Client: How does the starting design sit on its target, a nucleotidyltransferase domain-containing protein from Bacteroidota?

Target: MTMQIPDKVKKQIKIHDPEAQVILFGSRARGDYHTDSDWDFLILVSDHLFSKAFKYQLWDELYQLELQYDVVITGLIHAKGEWAKRKITPLYESIAKDGIEA

Starting binder: QEEEEEEEIRKRRFIRKVRKQERKESPNGNPKPINFTEKELEKYWEYYENPGEAYYEAKLAIKAKAAQ

Predicted complex (target, then binder):
């Protein structure tokens, strides 16, 4: 069974935070992508795990997936509570409209 | 020292990723005449609290230029 990129990202992130939410957005979520389009993810982690070091750890994990599968992955890593405070931003609205939970 | 080396490695990775995106947005694969300078990318790296946001914002700027 061949796992898709969103499934691979979700699996890797949930190793570190089983309660994390991984939300695909951008062209891959909208359906207007090209073969070489980025895989854009919003990654909402538990507040109690959130730190600068944890963000870098997860970013490094995403980088390894990029190398392994020869894709570009953008990971926006936020704490769930901190993200909820961004409701009025255009990015929040775009993801709320088009995002797909992985 | 070790923290400085890790930071530099991550910054170089960010810059390399932006350069790859600049090449993707070139029509017919032609190099763009004006790309981000390294100094501009260092400002992105320093301004945003995480590398994902720095890259995402740089990508939006590149796409905006490509659409002009």
């Amino acid at each position: 069974m061949t796992m898709q990129i969103p499934d691979k990202v979700k699996k890797q992130i949930k190793i570190h935070d089983p309660e994390a939410q991984v939300i695909l957005f951008g062209s891959r979520a909208r359906g207007d992508y090209h073969t070489d389009s980025d895989w854009d993810f919003l990654i909402l982690v538990s507040d109690h795990l959130f730190s600068k070091a944890f963000k870098y750890q997860l970013w490094d994990e995403l980088y390894q997936l990029e190398l392994q599968y020869d894709v570009v992955i953008t990971g926006l890593i936020h704490a769930k509570g901190e993200w909820a405070k961004r409701k009025i931003t255009p990015l929040y609205e775009s993801i709320a409209k088009d995002g797909i939970e992985a | 020292q070790e923290e400085e080396e890790e930071e530099e490695i991550r910054k170089r990775r960010f810059i390399r990723k932006v350069r790859k995106q600049e090449r993707k947005e070139s029509p017919n694969g032609n190099p763009k005449p004006i790309n981000f300078t390294e100094k501009e990318l260092e400002k992105y790296w320093e301004y945003y609290e995480n590398p994902g946001e720095a890259y995402y914002e740089a990508k939006l700027a590149i796409k905006a230029k490509a659409a002009q």

Consultant: All structures and outcomes here are model predictions, and experiments might disagree. The binder's first helix lays R10, R13 and K17 along a target helix bearing Y56, W59, D60, Y63 and E66. Binder W45 and P51 also rest on target W59. The binder's third helix sets its own Y55 and Y56 against target strand residue T74, while binder K59 pairs with target D38 and D40.

Client: What's the verdict on E53D?

Consultant: Favourable: predicted binding improves. This third-helix residue trades a salt bridge with target R86 for a hydrogen bond to target H78. The shorter acid may simply suit that nearby strand better. E53D joins the running best.

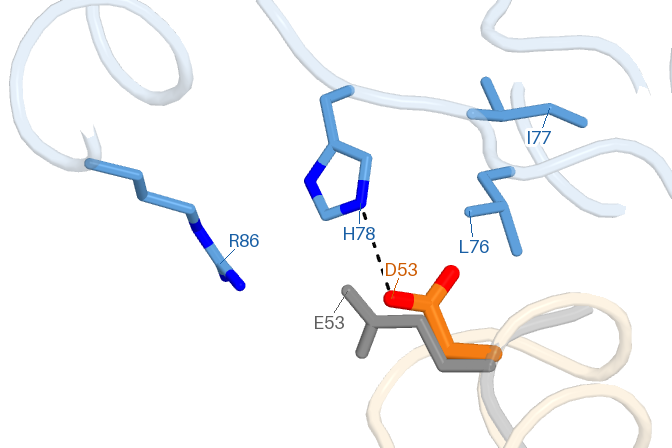
E53D beside target L76, I77, H78 and R86, with the old side chain gray, the new one orange and target residues blue. Here and below, any dashes link polar atoms that lie close in one sampled model; the discussion ignores those that don't recur across predictions.

Client: How does R10W alter the interaction?

Consultant: The modelled strength is essentially unaltered, so the swap is not kept. Arginine lies against target Y56 and W59 and pairs with D60. Tryptophan gives up the salt bridge but covers all of these plus target Y63, so broader packing may offset the lost charge.

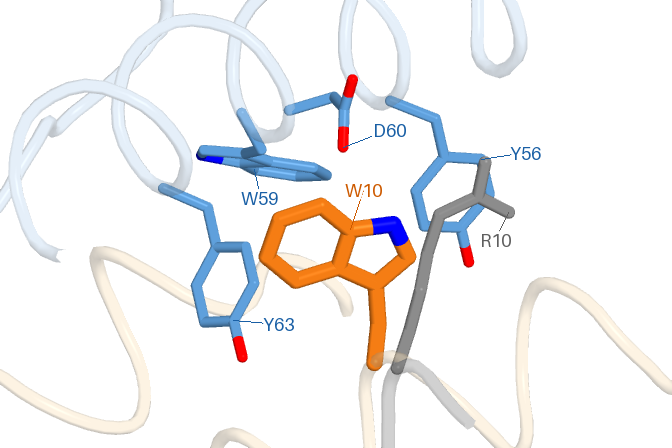
R10W with target Y56, W59, D60 and Y63.

Client: Does W45K+P51L make the binder less effective?

Consultant: Yes, far less, by prediction, and the mutant has no reliable placement. Binder W45, in the second helix, and P51, starting the third, both lean on target W59. Losing an aromatic ring or a rigid proline could disturb that patch, but their effects can't be separated.

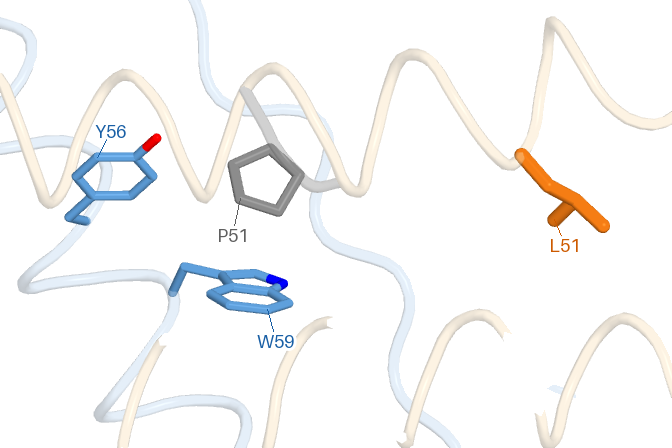
P51L laid onto the earlier design's pose, with target Y56 and W59.

Client: If the binder carried R13V+F14M, would binding get stronger?

Consultant: No, it is expected to weaken greatly, with no convincing bound arrangement. Binder R13 pairs with target D60 and rests against W59 and Y63, while its neighbour F14 only grazes target W59. Valine has neither arginine's reach nor its charge, though F14M may contribute too.

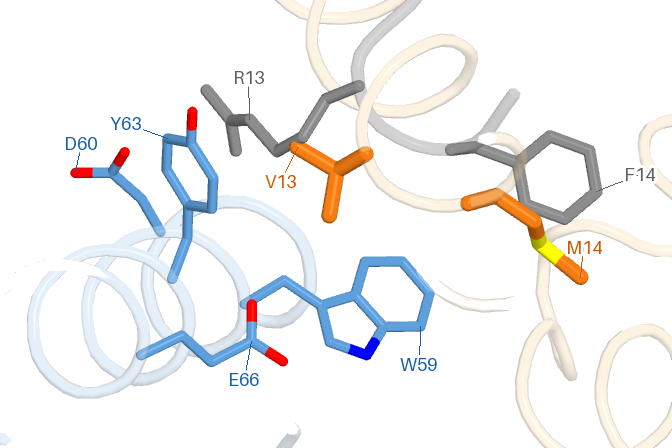
R13V+F14M with target W59, D60, Y63 and E66.

Client: Where does R13L+K20T stand relative to the running best?

Consultant: Behind it in predicted binding. Leucine retains target Y63 but loses W59 and the D60 salt bridge. Further along the first helix, threonine drops K20's faint contact with target V72. I suspect position 13, which has more to lose.

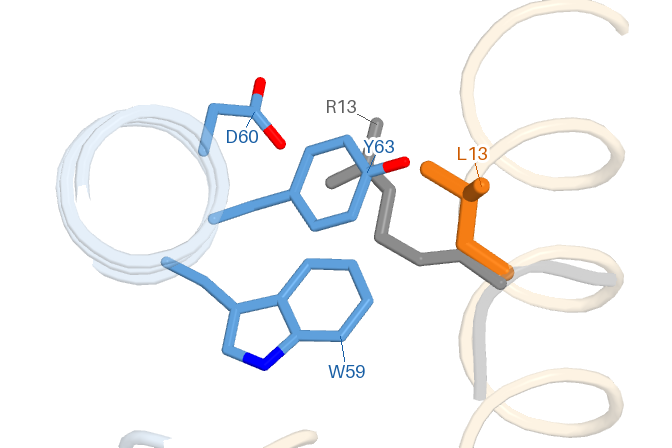
R13L with target W59, D60 and Y63.

Client: What's the verdict on R13Y?

Consultant: Unfavourable, with weaker computed binding. Tyrosine lies against target Y63 and E66 and hydrogen-bonds to E66, but lets go of W59 and D60. Binder N50 also stops packing against target K55. This lone swap suggests that a neutral ring cannot replace arginine's pairing with D60.

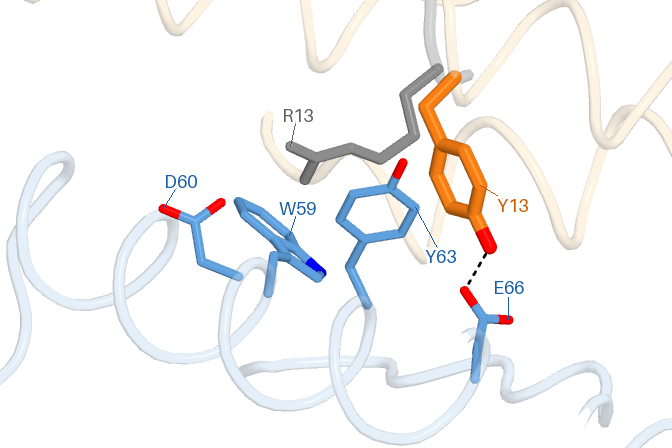
R13Y with target W59, D60, Y63 and E66.

Client: What does N50Q+K59Y do to the interaction?

Consultant: It is greatly diminished in the prediction, and no dependable pose emerges. Binder loop residue N50 touches target K55 and hydrogen-bonds to the I77 backbone, a geometry that longer glutamine might miss. Tyrosine removes the charge facing target D38 and D40. Either could be responsible.

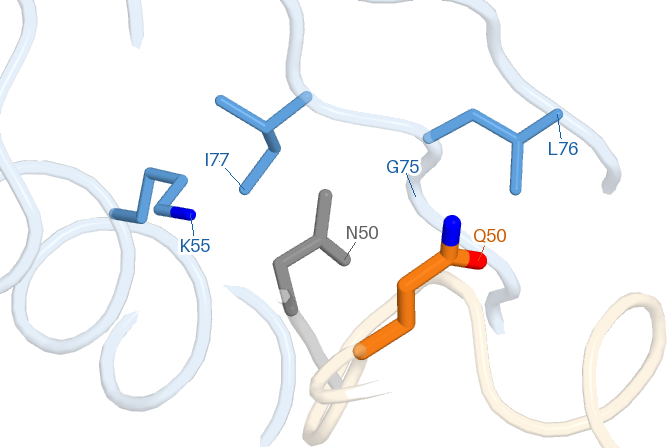
N50Q laid onto the earlier design's pose, with target K55, G75, L76 and I77.

Client: Is the binder less effective with N50I?

Consultant: Yes, it is predicted to be far less effective, and its position becomes uncertain. Isoleucine's branched, nonpolar side chain cannot hydrogen-bond to the target I77 backbone. Asparagine's short amide probably anchors this loop, and may also help shape it.

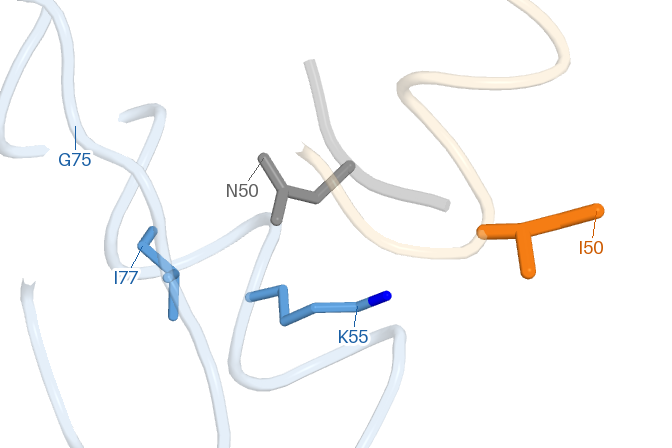
N50I laid onto the earlier design's pose, with target K55, G75 and I77.

Client: Would R13Y+E49Q strengthen binding?

Consultant: No, modelled binding weakens sharply. Y13 holds only target Y63. In the binder loop, E49 has a salt bridge and a backbone hydrogen bond with target K55, whereas glutamine merely brushes target Y56. Binder N50 loses its bond to target I77 too. The drop exceeds that of R13Y alone, so E49Q seems to add a cost in this combination.

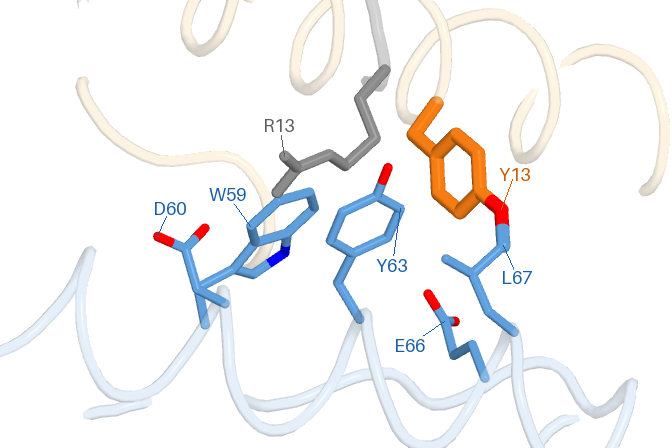
R13Y with target W59, D60, Y63, E66 and L67.

Client: How does E7K+W45I compare with the running best?

Consultant: It is predicted to fall far behind. In the first helix, lysine loses E7's hydrogen bond to target Y56. Isoleucine gives up W45's packing on target W59 and only skims target Y56. Both mutants lacking W45 fare badly, hinting that its large ring matters, but each includes another swap.

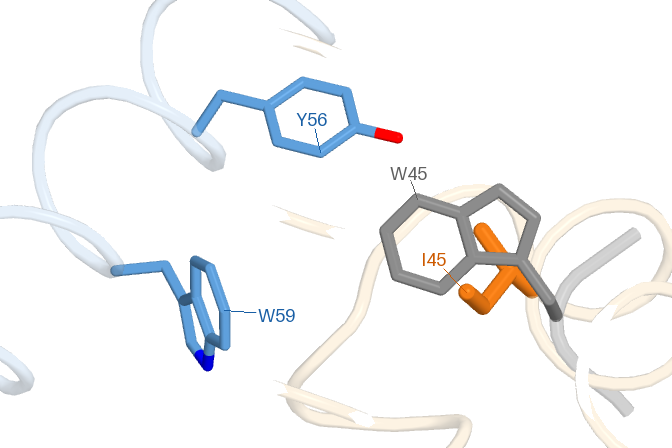
W45I with target Y56 and W59.

Client: What's the verdict on E5R+K59R?

Consultant: Favourable: computed binding improves, and both swaps are carried forward. Binder R59 keeps lysine's salt bridges with target D38 and D40 and adds a hydrogen bond to T74, as its broad guanidinium group allows. Binder W45 gains target Y56, while R13 leaves target W59. Position 5 has no lasting target contact either way, so K59R is the likelier cause, though it isn't isolated.

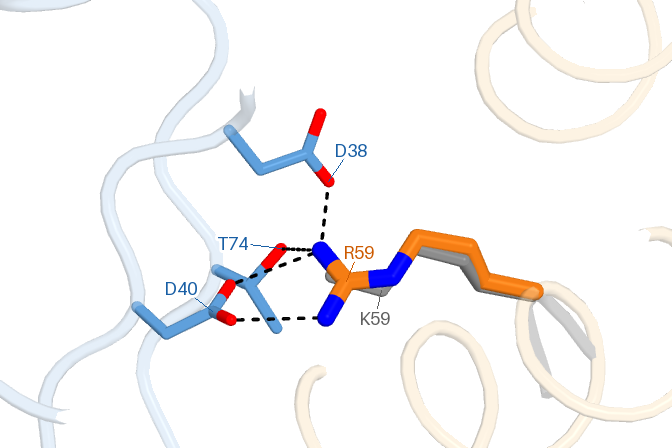
K59R with target D38, D40 and T74.

Client: How does Q1N+R13Y change the interaction?

Consultant: The predicted interaction is diminished. The binder's first residue stays clear of the target. Y13 contacts target W59, Y63 and E66, but again lacks the D60 salt bridge, and binder E7 and W45 lose target Y56. Extra packing at position 13 apparently doesn't compensate.

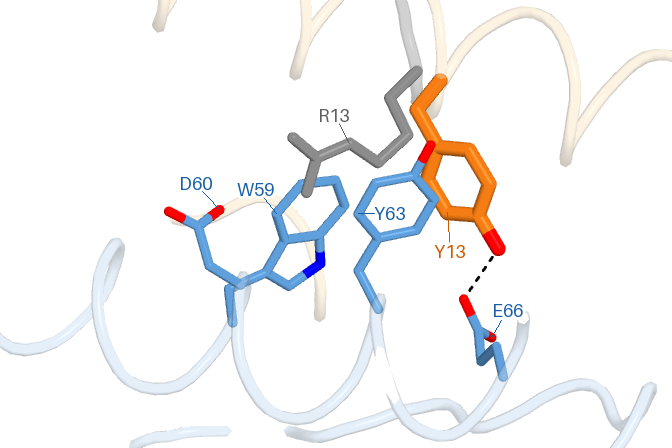
R13Y with target W59, D60, Y63 and E66.

Client: Does R13K+K20R make the binder less effective?

Consultant: Yes, less effective in the model. Position 20 only grazes target V72 with either residue. K13 lies against target W59 and Y63 but forms no salt bridge with D60, despite its charge. Arginine's reach and shape may therefore matter, although K20R could share the blame.

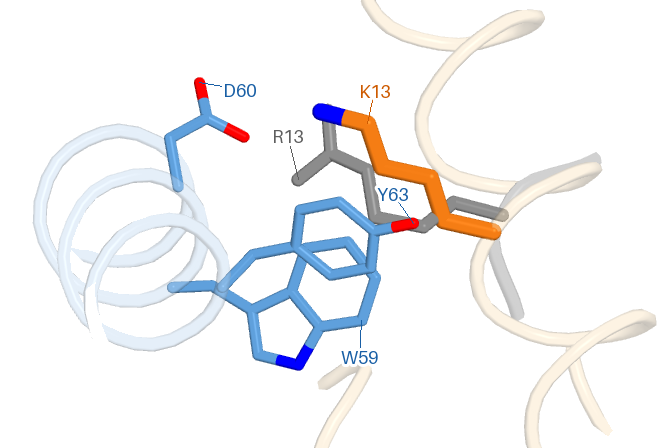
R13K with target W59, D60 and Y63.

Client: If the binder carried K17R+E49Y, would it bind more strongly?

Consultant: No, it is expected to bind more weakly. R17 keeps the links to target E66 and the I73 backbone and adds a hydrogen bond to T74. Y49 keeps its backbone bond to target K55 and meets target F50. However, binder Y56 and R59 lose target T74, and binder E7 stops packing on target Y56. The new contacts may come at the expense of existing ones.

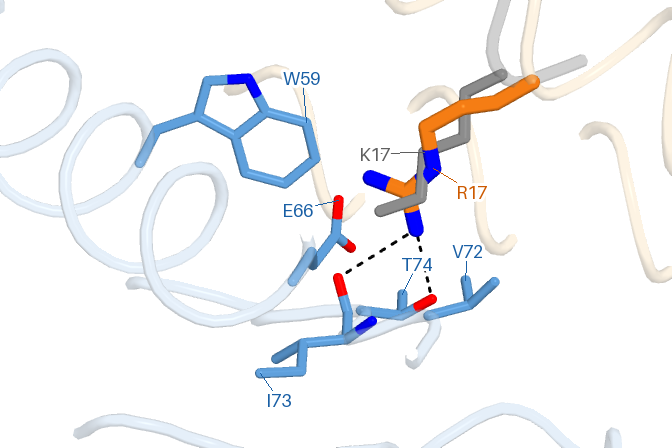
K17R with target W59, E66, V72, I73 and T74.

Client: Where does F14L+F36L stand against the running best?

Consultant: Far behind, by prediction, with no trustworthy pose. Neither binder phenylalanine, in the first helix or the following loop, holds a steady target contact, so the interface doesn't explain this. They may support the binder's own fold.

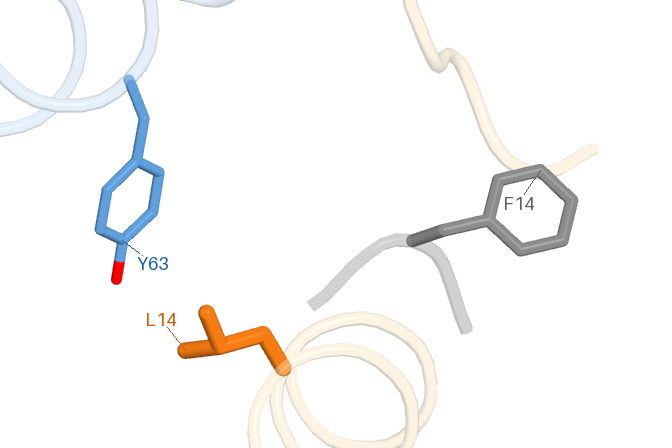
F14L laid onto the earlier design's pose, with target Y63.

Client: What's the verdict on E7Q+E49K?

Consultant: Favourable: predicted binding improves, and both swaps are kept. Q7 still rests on target Y56 but loses the hydrogen bond to it and the salt bridge with target K52. K49 keeps the backbone bond to target K55, while binder N50 loses a hydrogen bond to that residue. These contacts don't explain the gain, and neither swap can take the credit alone.

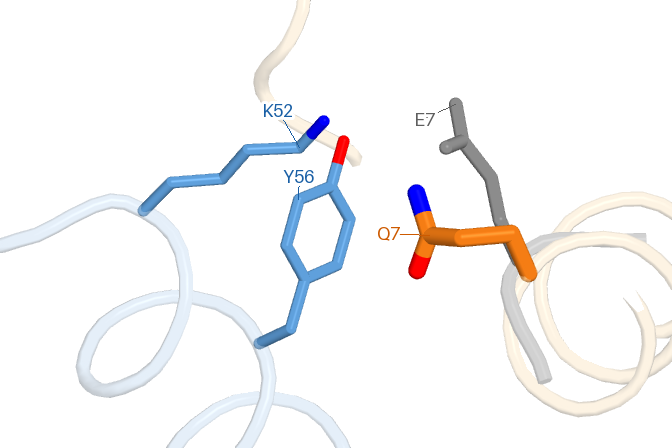
E7Q with target K52 and Y56.

Client: How does R10W+K65R alter the interaction?

Consultant: Its computed strength is about the same, so neither swap is kept. W10 again trades the D60 salt bridge for packing across target Y56, W59, D60 and Y63. Third-helix position 65 stays off the target. Binder K17 and K20 gain target V72, while W45 loses target Y56 and K49 loses target K55. The changes appear to balance.

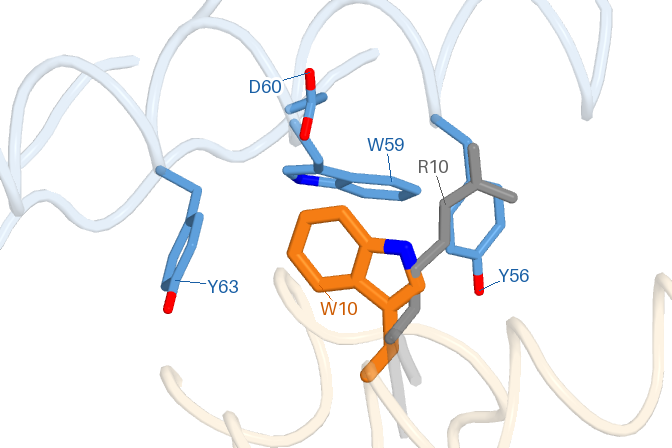
R10W with target Y56, W59, D60 and Y63.

Client: Which design comes out best overall?

Consultant: The one carrying E5R+E7Q+E49K+E53D+K59R. It is predicted to bind far better than the start, with a confidently modelled interface.

Final binder: QEEEREQEIRKRRFIRKVRKQERKESPNGNPKPINFTEKELEKYWEYYKNPGDAYYEARLAIKAKAAQ

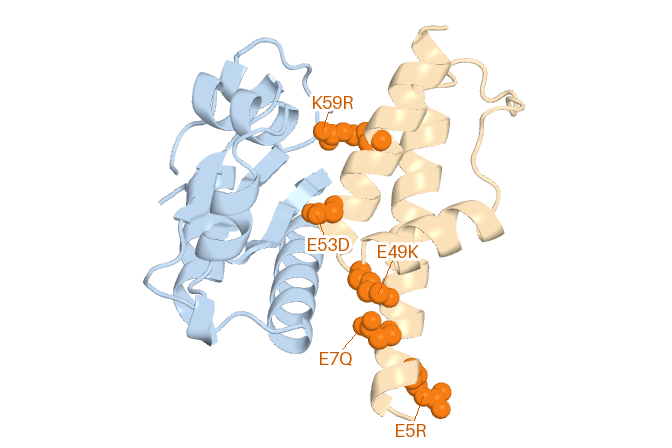
The whole final complex, target pale blue and binder pale orange, with side chains that differ from the start as orange spheres.

Client: What does this target want from a binder?

Consultant: The predictions favour positive side chains facing its acids: binder R13 at target D60, K17 at E66, K24 at D38, and R59 at D38 and D40. They favour short polar residues along its strand, with binder N50 at the I77 backbone and D53 at H78. Binder W45 and P51 cover the target's aromatic Y56 and W59 patch, while the binder's own Y55 and Y56 pack around target T74, though these tyrosines are never varied. Binder position 10 accepts arginine or tryptophan, and positions 7 and 49 need not be acidic.

The clearest swaps to avoid are R13Y and N50I, and every mutant replacing either residue does worse. Paired swaps also argue for keeping binder W45, P51, F14 and F36, and a positive charge at binder position 59. Added contacts are worth little in these predictions when existing ones give way.